# Fitting an antibody to rat CEACAM3

How does one binding surface accommodate both greasy side chains and positive charges? This site on the Ig-like V-type domain of the rat cell adhesion molecule CEACAM3 sets aliphatic and aromatic residues beside arginines. Nonpolar groups give up their surrounding water readily, while charged groups pay a price for losing it.

The target sequence: LLTIDPVPRHAAKGESVLLQVRNLPEDLRMFIWFKSVYTSQIFKIAEYSRAINYVFRGPAHSGRETVYTNGSLLLQDATEKDTGLYTLQIIYRNFKIETAHVQVSVHT

The starting antibody Fv, with its heavy and light variable domains: VH: QVQLVQSGAEVKKPGASVKVSCKAFGYTFNEYTIHWVRQAPGQGLEWVGWILPYKGLTNYAQKFQGRVTMTRDTSISTAYMELSRLRSDDTAVYYCARFDPLYRLSDIWGQGTMVTVSS VL: DIQMTQSPSSVSASVGDRVTIACRASESVGNDLNWYQQRPGKAPQLLIYAASYLESGVPSRFSGSGSGTDFTLTINSLQPEDFATYYCQQSDKTPVTFGGGTKLEIK

All structures and binding changes here are computed, and none has been confirmed by measurement. Residues are numbered sequentially along each chain, without an antibody numbering scheme. Each candidate is built from and compared with the current lead, which is initially the starting Fv.

## Light CDR2 and the target's nonpolar residues

What does light Ala50→Gln do?

Result: The candidate is predicted to bind more weakly and is set aside. Alanine rests against target Phe95, and the glutamine version yields no reliable bound structure. A longer, polar side chain may fit poorly beside that ring.

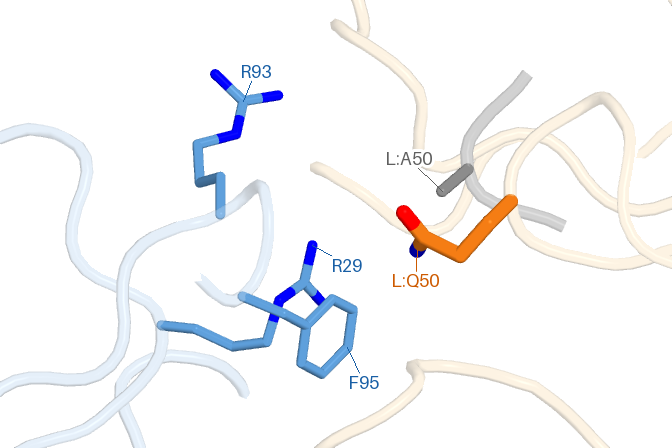
Light Ala50→Gln near target Arg29, Arg93 and Phe95, with the old side chain gray, the new one orange and target residues blue. Here and below, any dashes link polar atoms that lie close in one sampled model; the discussion ignores those that don't recur across predictions.

What happens with heavy Tyr54→Pro?

Result: Predicted binding is about the same, so tyrosine stays. It lies against target Tyr54 and Phe56, whereas proline reaches only the first. Heavy Pro101 gains contact with target Ile52, which may offset the loss.

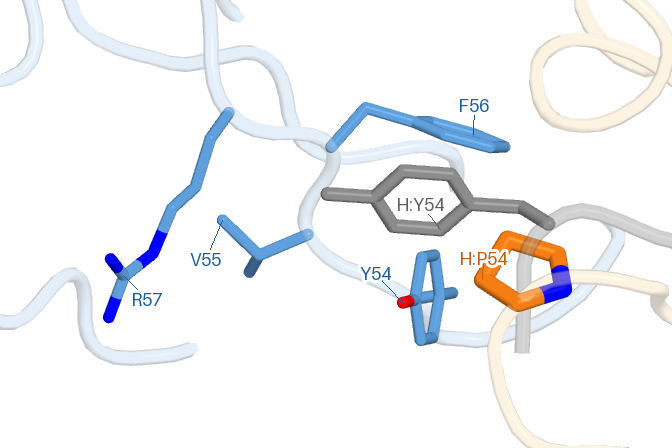
Heavy Tyr54→Pro beside target Tyr54, Val55, Phe56 and Arg57.

How does heavy Thr33→Tyr fare?

Result: The predicted effect is strongly negative, and the mutation is dropped. This CDR1 threonine sits against target Ile52. With tyrosine the complex cannot be modelled confidently, perhaps because the ring needs more room than is available.

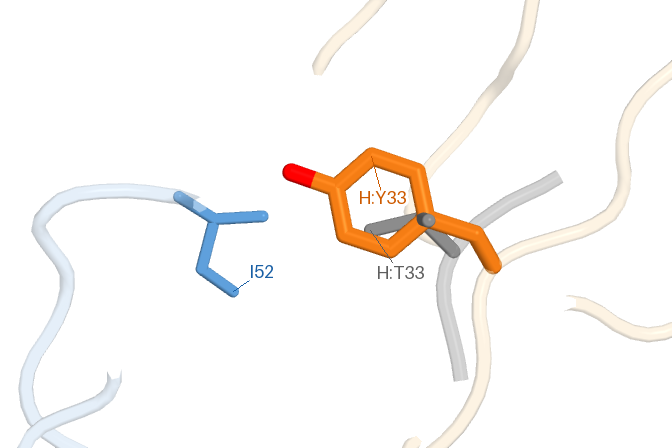
Heavy Thr33→Tyr beside target Ile52.

What about heavy Trp50→Leu?

Result: It is computed to be highly unfavorable, so tryptophan remains. The broad indole in CDR2 also meets target Ile52, and leucine plausibly offers too little surface to replace it. There is no dependable structure of the mutant to check that idea.

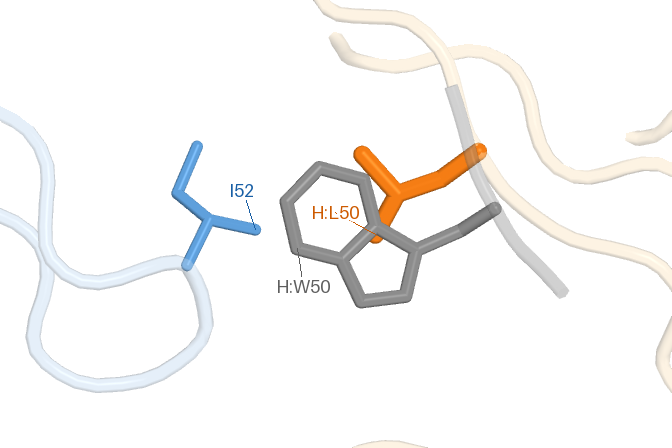
Heavy Trp50→Leu beside target Ile52.

## The arginine pair and the aromatic patch

What follows from light Asp32→Trp?

Result: This candidate is predicted to bind far more weakly and is discarded. The CDR1 aspartate forms salt bridges with target Arg29 and Arg93. Tryptophan removes the negative charge and adds bulk, either of which could explain why no convincing bound arrangement emerges.

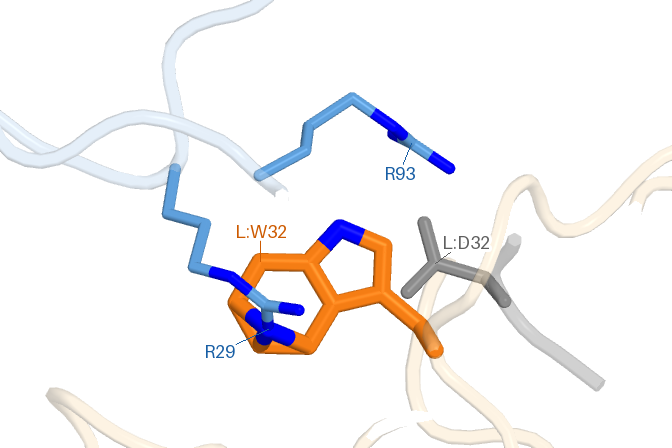
Light Asp32→Trp with target Arg29 and Arg93.

How does heavy Tyr54→Leu compare with the current lead?

Result: The computed effect is neutral, and the lead stands. Leucine touches target Tyr54 and Phe56 just as tyrosine does. Together with the proline result, this suggests that the position does not need an aromatic ring.

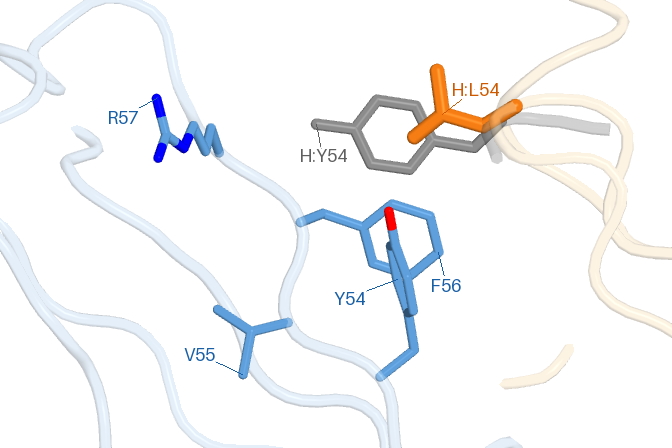
Heavy Tyr54→Leu beside target Tyr54, Val55, Phe56 and Arg57.

## Heavy CDR3 and neighboring CDR2

What does heavy Pro101→Leu change?

Result: The candidate is predicted to bind more tightly and becomes the current lead. Proline only grazes target Ser49 and Ala51, while leucine extends from CDR3 to settle against target Ala51, Ile52 and Phe56. Covering this nonpolar patch is the likely benefit. Light Asn31 also gains packing against target Arg93.

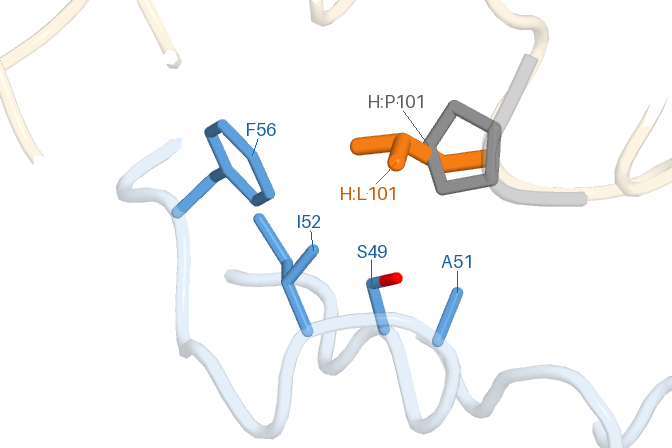
Heavy Pro101→Leu among target Ser49, Ala51, Ile52 and Phe56.

What comes of heavy Lys55→Leu?

Result: The predicted effect is negative, so lysine is retained. Both side chains merely brush target Tyr54, but nearby heavy Leu52 loses its contact with that ring. The cost may therefore be indirect.

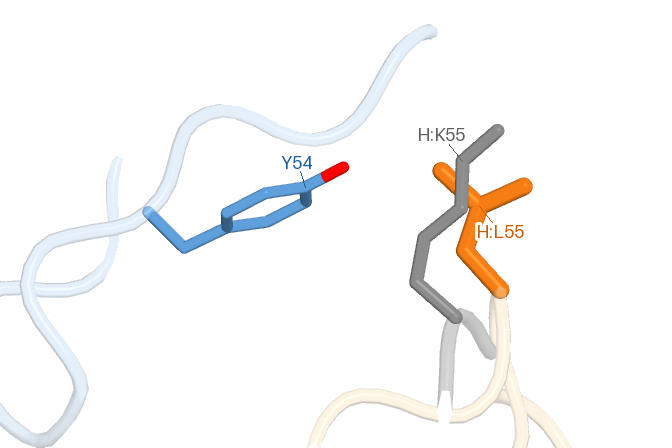
Heavy Lys55→Leu near target Tyr54.

How does heavy Leu105→Ala fare?

Result: It is computed to be favorable and joins heavy Leu101 in the current lead. Neither side chain makes lasting contact with the target. However, heavy Leu102 now reaches target Phe95, and light Tyr53 hydrogen-bonds to the backbone of target Asn94. A smaller residue may let the surrounding loops settle closer.

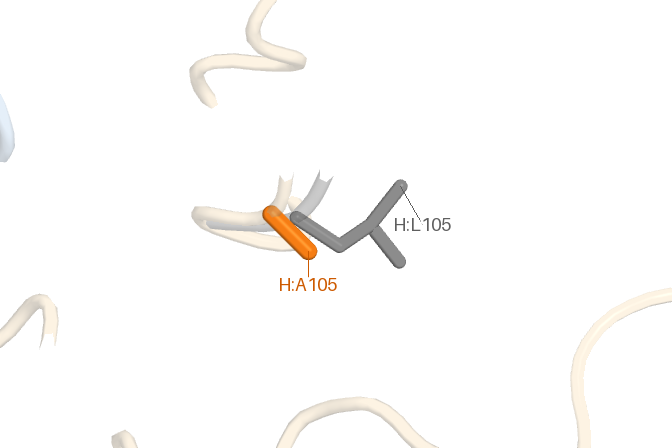
Heavy Leu105→Ala, with no target residue close enough to be drawn.

## Light CDR1 and CDR3

What is the effect of light Asn31→Gly?

Result: Binding is predicted to weaken, and asparagine stays. It hydrogen-bonds to target Arg29 and the backbone of target Arg93, whereas glycine makes only glancing contact with Arg93. Losing those polar links probably accounts for the decline.

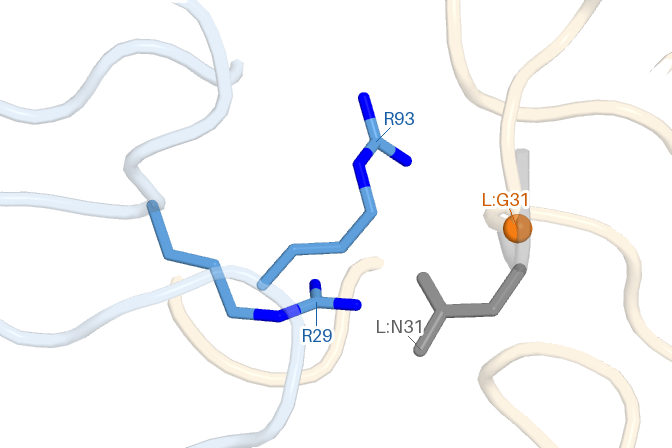
Light Asn31→Gly with target Arg29 and Arg93.

What do light Gly30→Lys and light Val96→Tyr do together?

Result: The predicted effect is positive, and both enter the current lead. Glycine scarcely reaches target Arg93, while lysine lies against it despite their like charges. Tyrosine lightly touches target Ala51, where valine had no steady contact.

Elsewhere, light Asn31 gains a hydrogen bond to target Arg93, and light Asp92 loses its salt bridge to it. The new contacts may outweigh the electrostatic costs, but neither mutation can be credited alone.

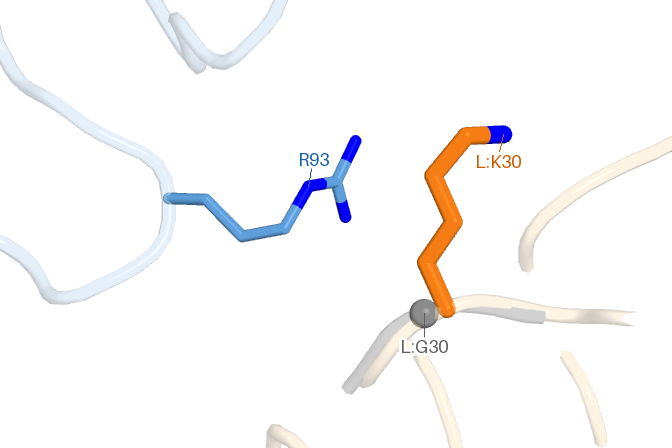
Light Gly30→Lys beside target Arg93.

## Around target Ala51, Ile52 and Phe56

What happens with heavy Leu101→Glu?

Result: The candidate is predicted to bind much more weakly and is not kept. In the current lead, leucine contacts target Ser49, Ala51, Ile52 and Phe56. Glutamate adds a hydrogen bond to Ser49 but loses Ala51. Heavy Tyr54 also loses target Tyr54 and Phe56, and heavy Leu102 no longer packs against target Arg29. The hydrogen bond probably cannot repay placing a charge in such nonpolar surroundings.

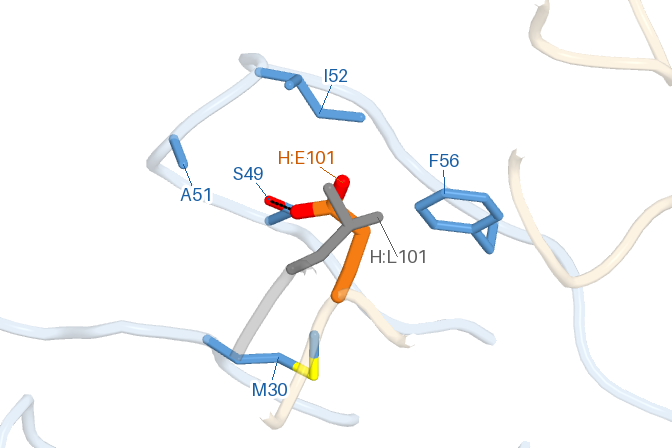
Heavy Leu101→Glu among target Met30, Ser49, Ala51, Ile52 and Phe56.

How do heavy Arg104→Met and light Leu33→Val fare as a pair?

Result: They are computed to be unfavorable, and neither is carried forward. Methionine preserves contact with target Ala51 and removes a positive charge near target Arg29. Light position 33 has no steady target contact in either form. Light Asp92 regains its salt bridge to target Arg93, while light Asn31 loses packing and a hydrogen bond there. Any relief of charge repulsion seems insufficient, though the two mutations' effects cannot be separated.

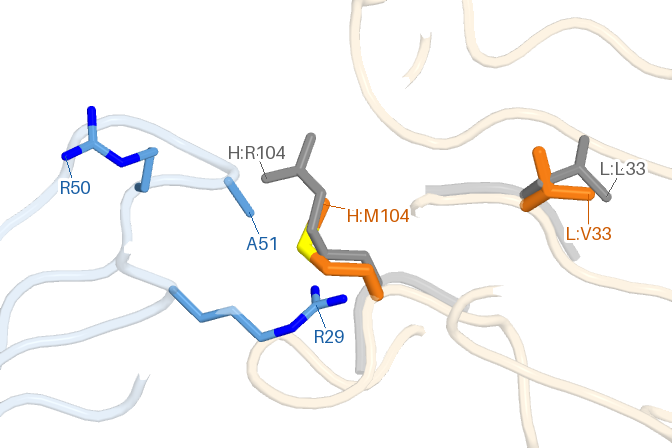
Heavy Arg104→Met and light Leu33→Val with target Arg29, Arg50 and Ala51.

What about heavy Leu52→Ile with heavy Leu57→Phe?

Result: The predicted effect is negative, so both leucines remain. Heavy Leu52 spans target Ile52, Tyr54 and Phe56, but isoleucine misses the tyrosine. Heavy position 57 touches target Tyr54 as either residue. Isoleucine's different branching may be responsible, although phenylalanine could also contribute.

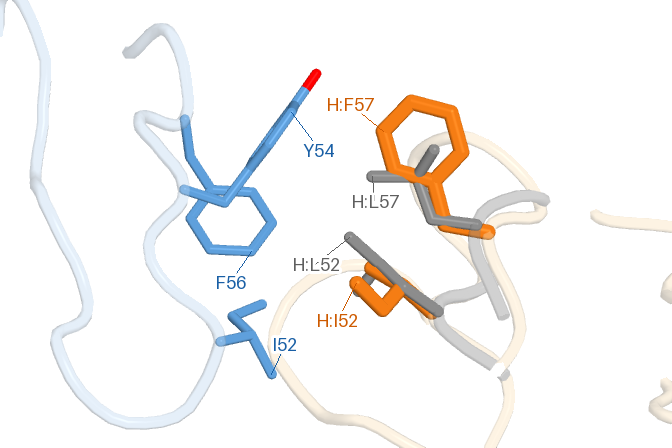
Heavy Leu52→Ile and Leu57→Phe beside target Ile52, Tyr54 and Phe56.

What does heavy Leu101→Tyr do?

Result: It is computed to be strongly unfavorable, and leucine stays. Tyrosine retains the contacts with target Ser49, Ile52 and Phe56 but loses Ala51. That modest difference hardly explains so large a drop, though the long, rigid ring may be the wrong shape for the space.

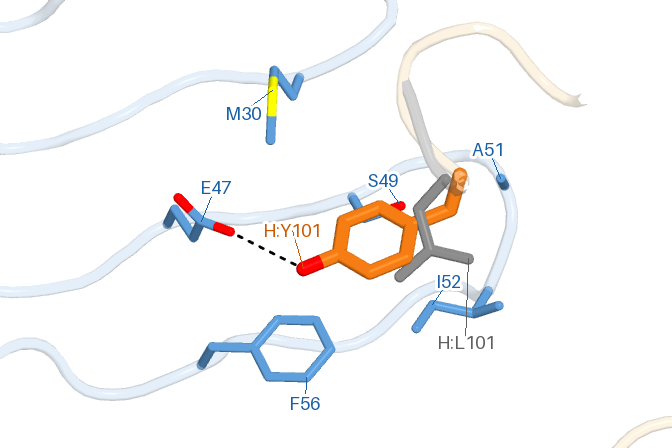
Heavy Leu101→Tyr among target Met30, Glu47, Ser49, Ala51, Ile52 and Phe56.

## Contacts with target Arg93 and Tyr54

What follows from heavy Leu57→Phe combined with light Asn31→Arg?

Result: This candidate is predicted to bind far more weakly and is set aside. Phenylalanine keeps leucine's contact with target Tyr54. Arginine makes no lasting target contact, giving up asparagine's hydrogen bonds to target Arg29 and Arg93, and the charge of light Lys30 is no longer close to Arg93. Lost bonds and repulsion between arginines are plausible causes, consistent with the glycine result, but neither mutation is tested alone.

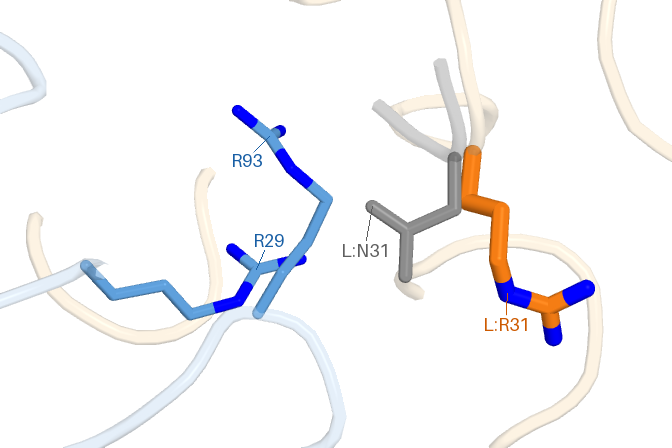
Light Asn31→Arg near target Arg29 and Arg93.

How does light Asp32→Glu compare?

Result: Predicted binding is essentially unchanged, and the lead keeps aspartate. Glutamate preserves the salt bridge to target Arg29 but not the one to target Arg93, which also loses a hydrogen bond from light Asn31. Given the tryptophan result, keeping an acid here may matter more than its exact reach.

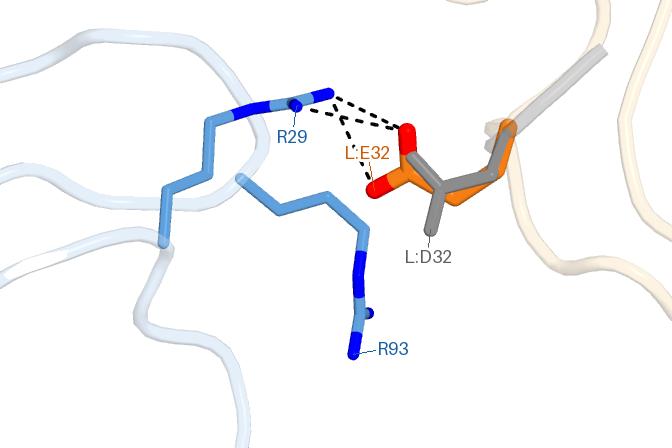
Light Asp32→Glu with target Arg29 and Arg93.

What is the effect of heavy Lys55→Val?

Result: The mutation is computed to be neutral and is not adopted. Both residues contact target Tyr54 in this lead, although with valine, heavy Leu57 loses touch with it. The contacts do not clearly explain why valine is tolerated when leucine, in an earlier lead, is not.

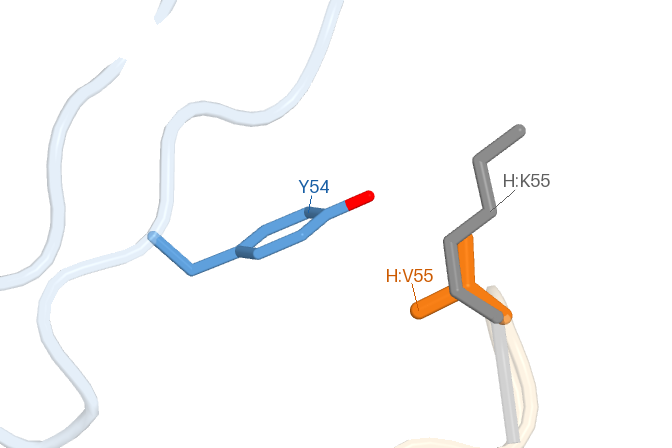
Heavy Lys55→Val beside target Tyr54.

## The whole interface

The best design of the series carries heavy Pro101→Leu and Leu105→Ala with light Gly30→Lys and Val96→Tyr. It is predicted to bind far more tightly than the starting Fv, and its interface is modelled with confidence.

Its sequence: VH: QVQLVQSGAEVKKPGASVKVSCKAFGYTFNEYTIHWVRQAPGQGLEWVGWILPYKGLTNYAQKFQGRVTMTRDTSISTAYMELSRLRSDDTAVYYCARFDLLYRASDIWGQGTMVTVSS VL: DIQMTQSPSSVSASVGDRVTIACRASESVKNDLNWYQQRPGKAPQLLIYAASYLESGVPSRFSGSGSGTDFTLTINSLQPEDFATYYCQQSDKTPYTFGGGTKLEIK

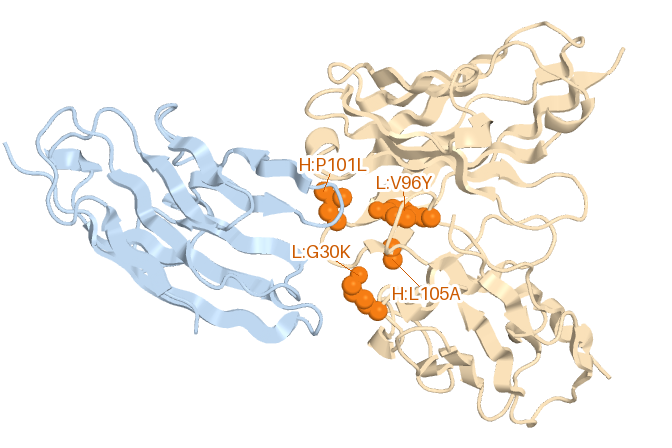
The final complex, with the target pale blue, the binder pale orange and side chains that differ from the start as orange spheres.

Over the target's nonpolar patch, the predictions favor closely fitted side chains. Leucine suits heavy position 101 better than proline, and far better than glutamate or tyrosine. Compact heavy Thr33, broad heavy Trp50 and aliphatic heavy Leu52 gather around target Ile52, while heavy position 54 is more forgiving. Around target Phe95, which heavy Leu102 and Tyr103 help cover, the predictions prefer small alanines at light position 50 and, apparently indirectly, at heavy position 105.

Facing target Arg29 and Arg93, they favor a hydrogen-bonding asparagine at light position 31 and an acid at light position 32. Light Lys30 and Tyr96 are supported only as a pair. The changes to avoid, by these predictions, are charge or excess bulk against the nonpolar patch, a smaller residue in place of heavy Trp50, and removal of the polar partners that light CDR1 offers the arginines.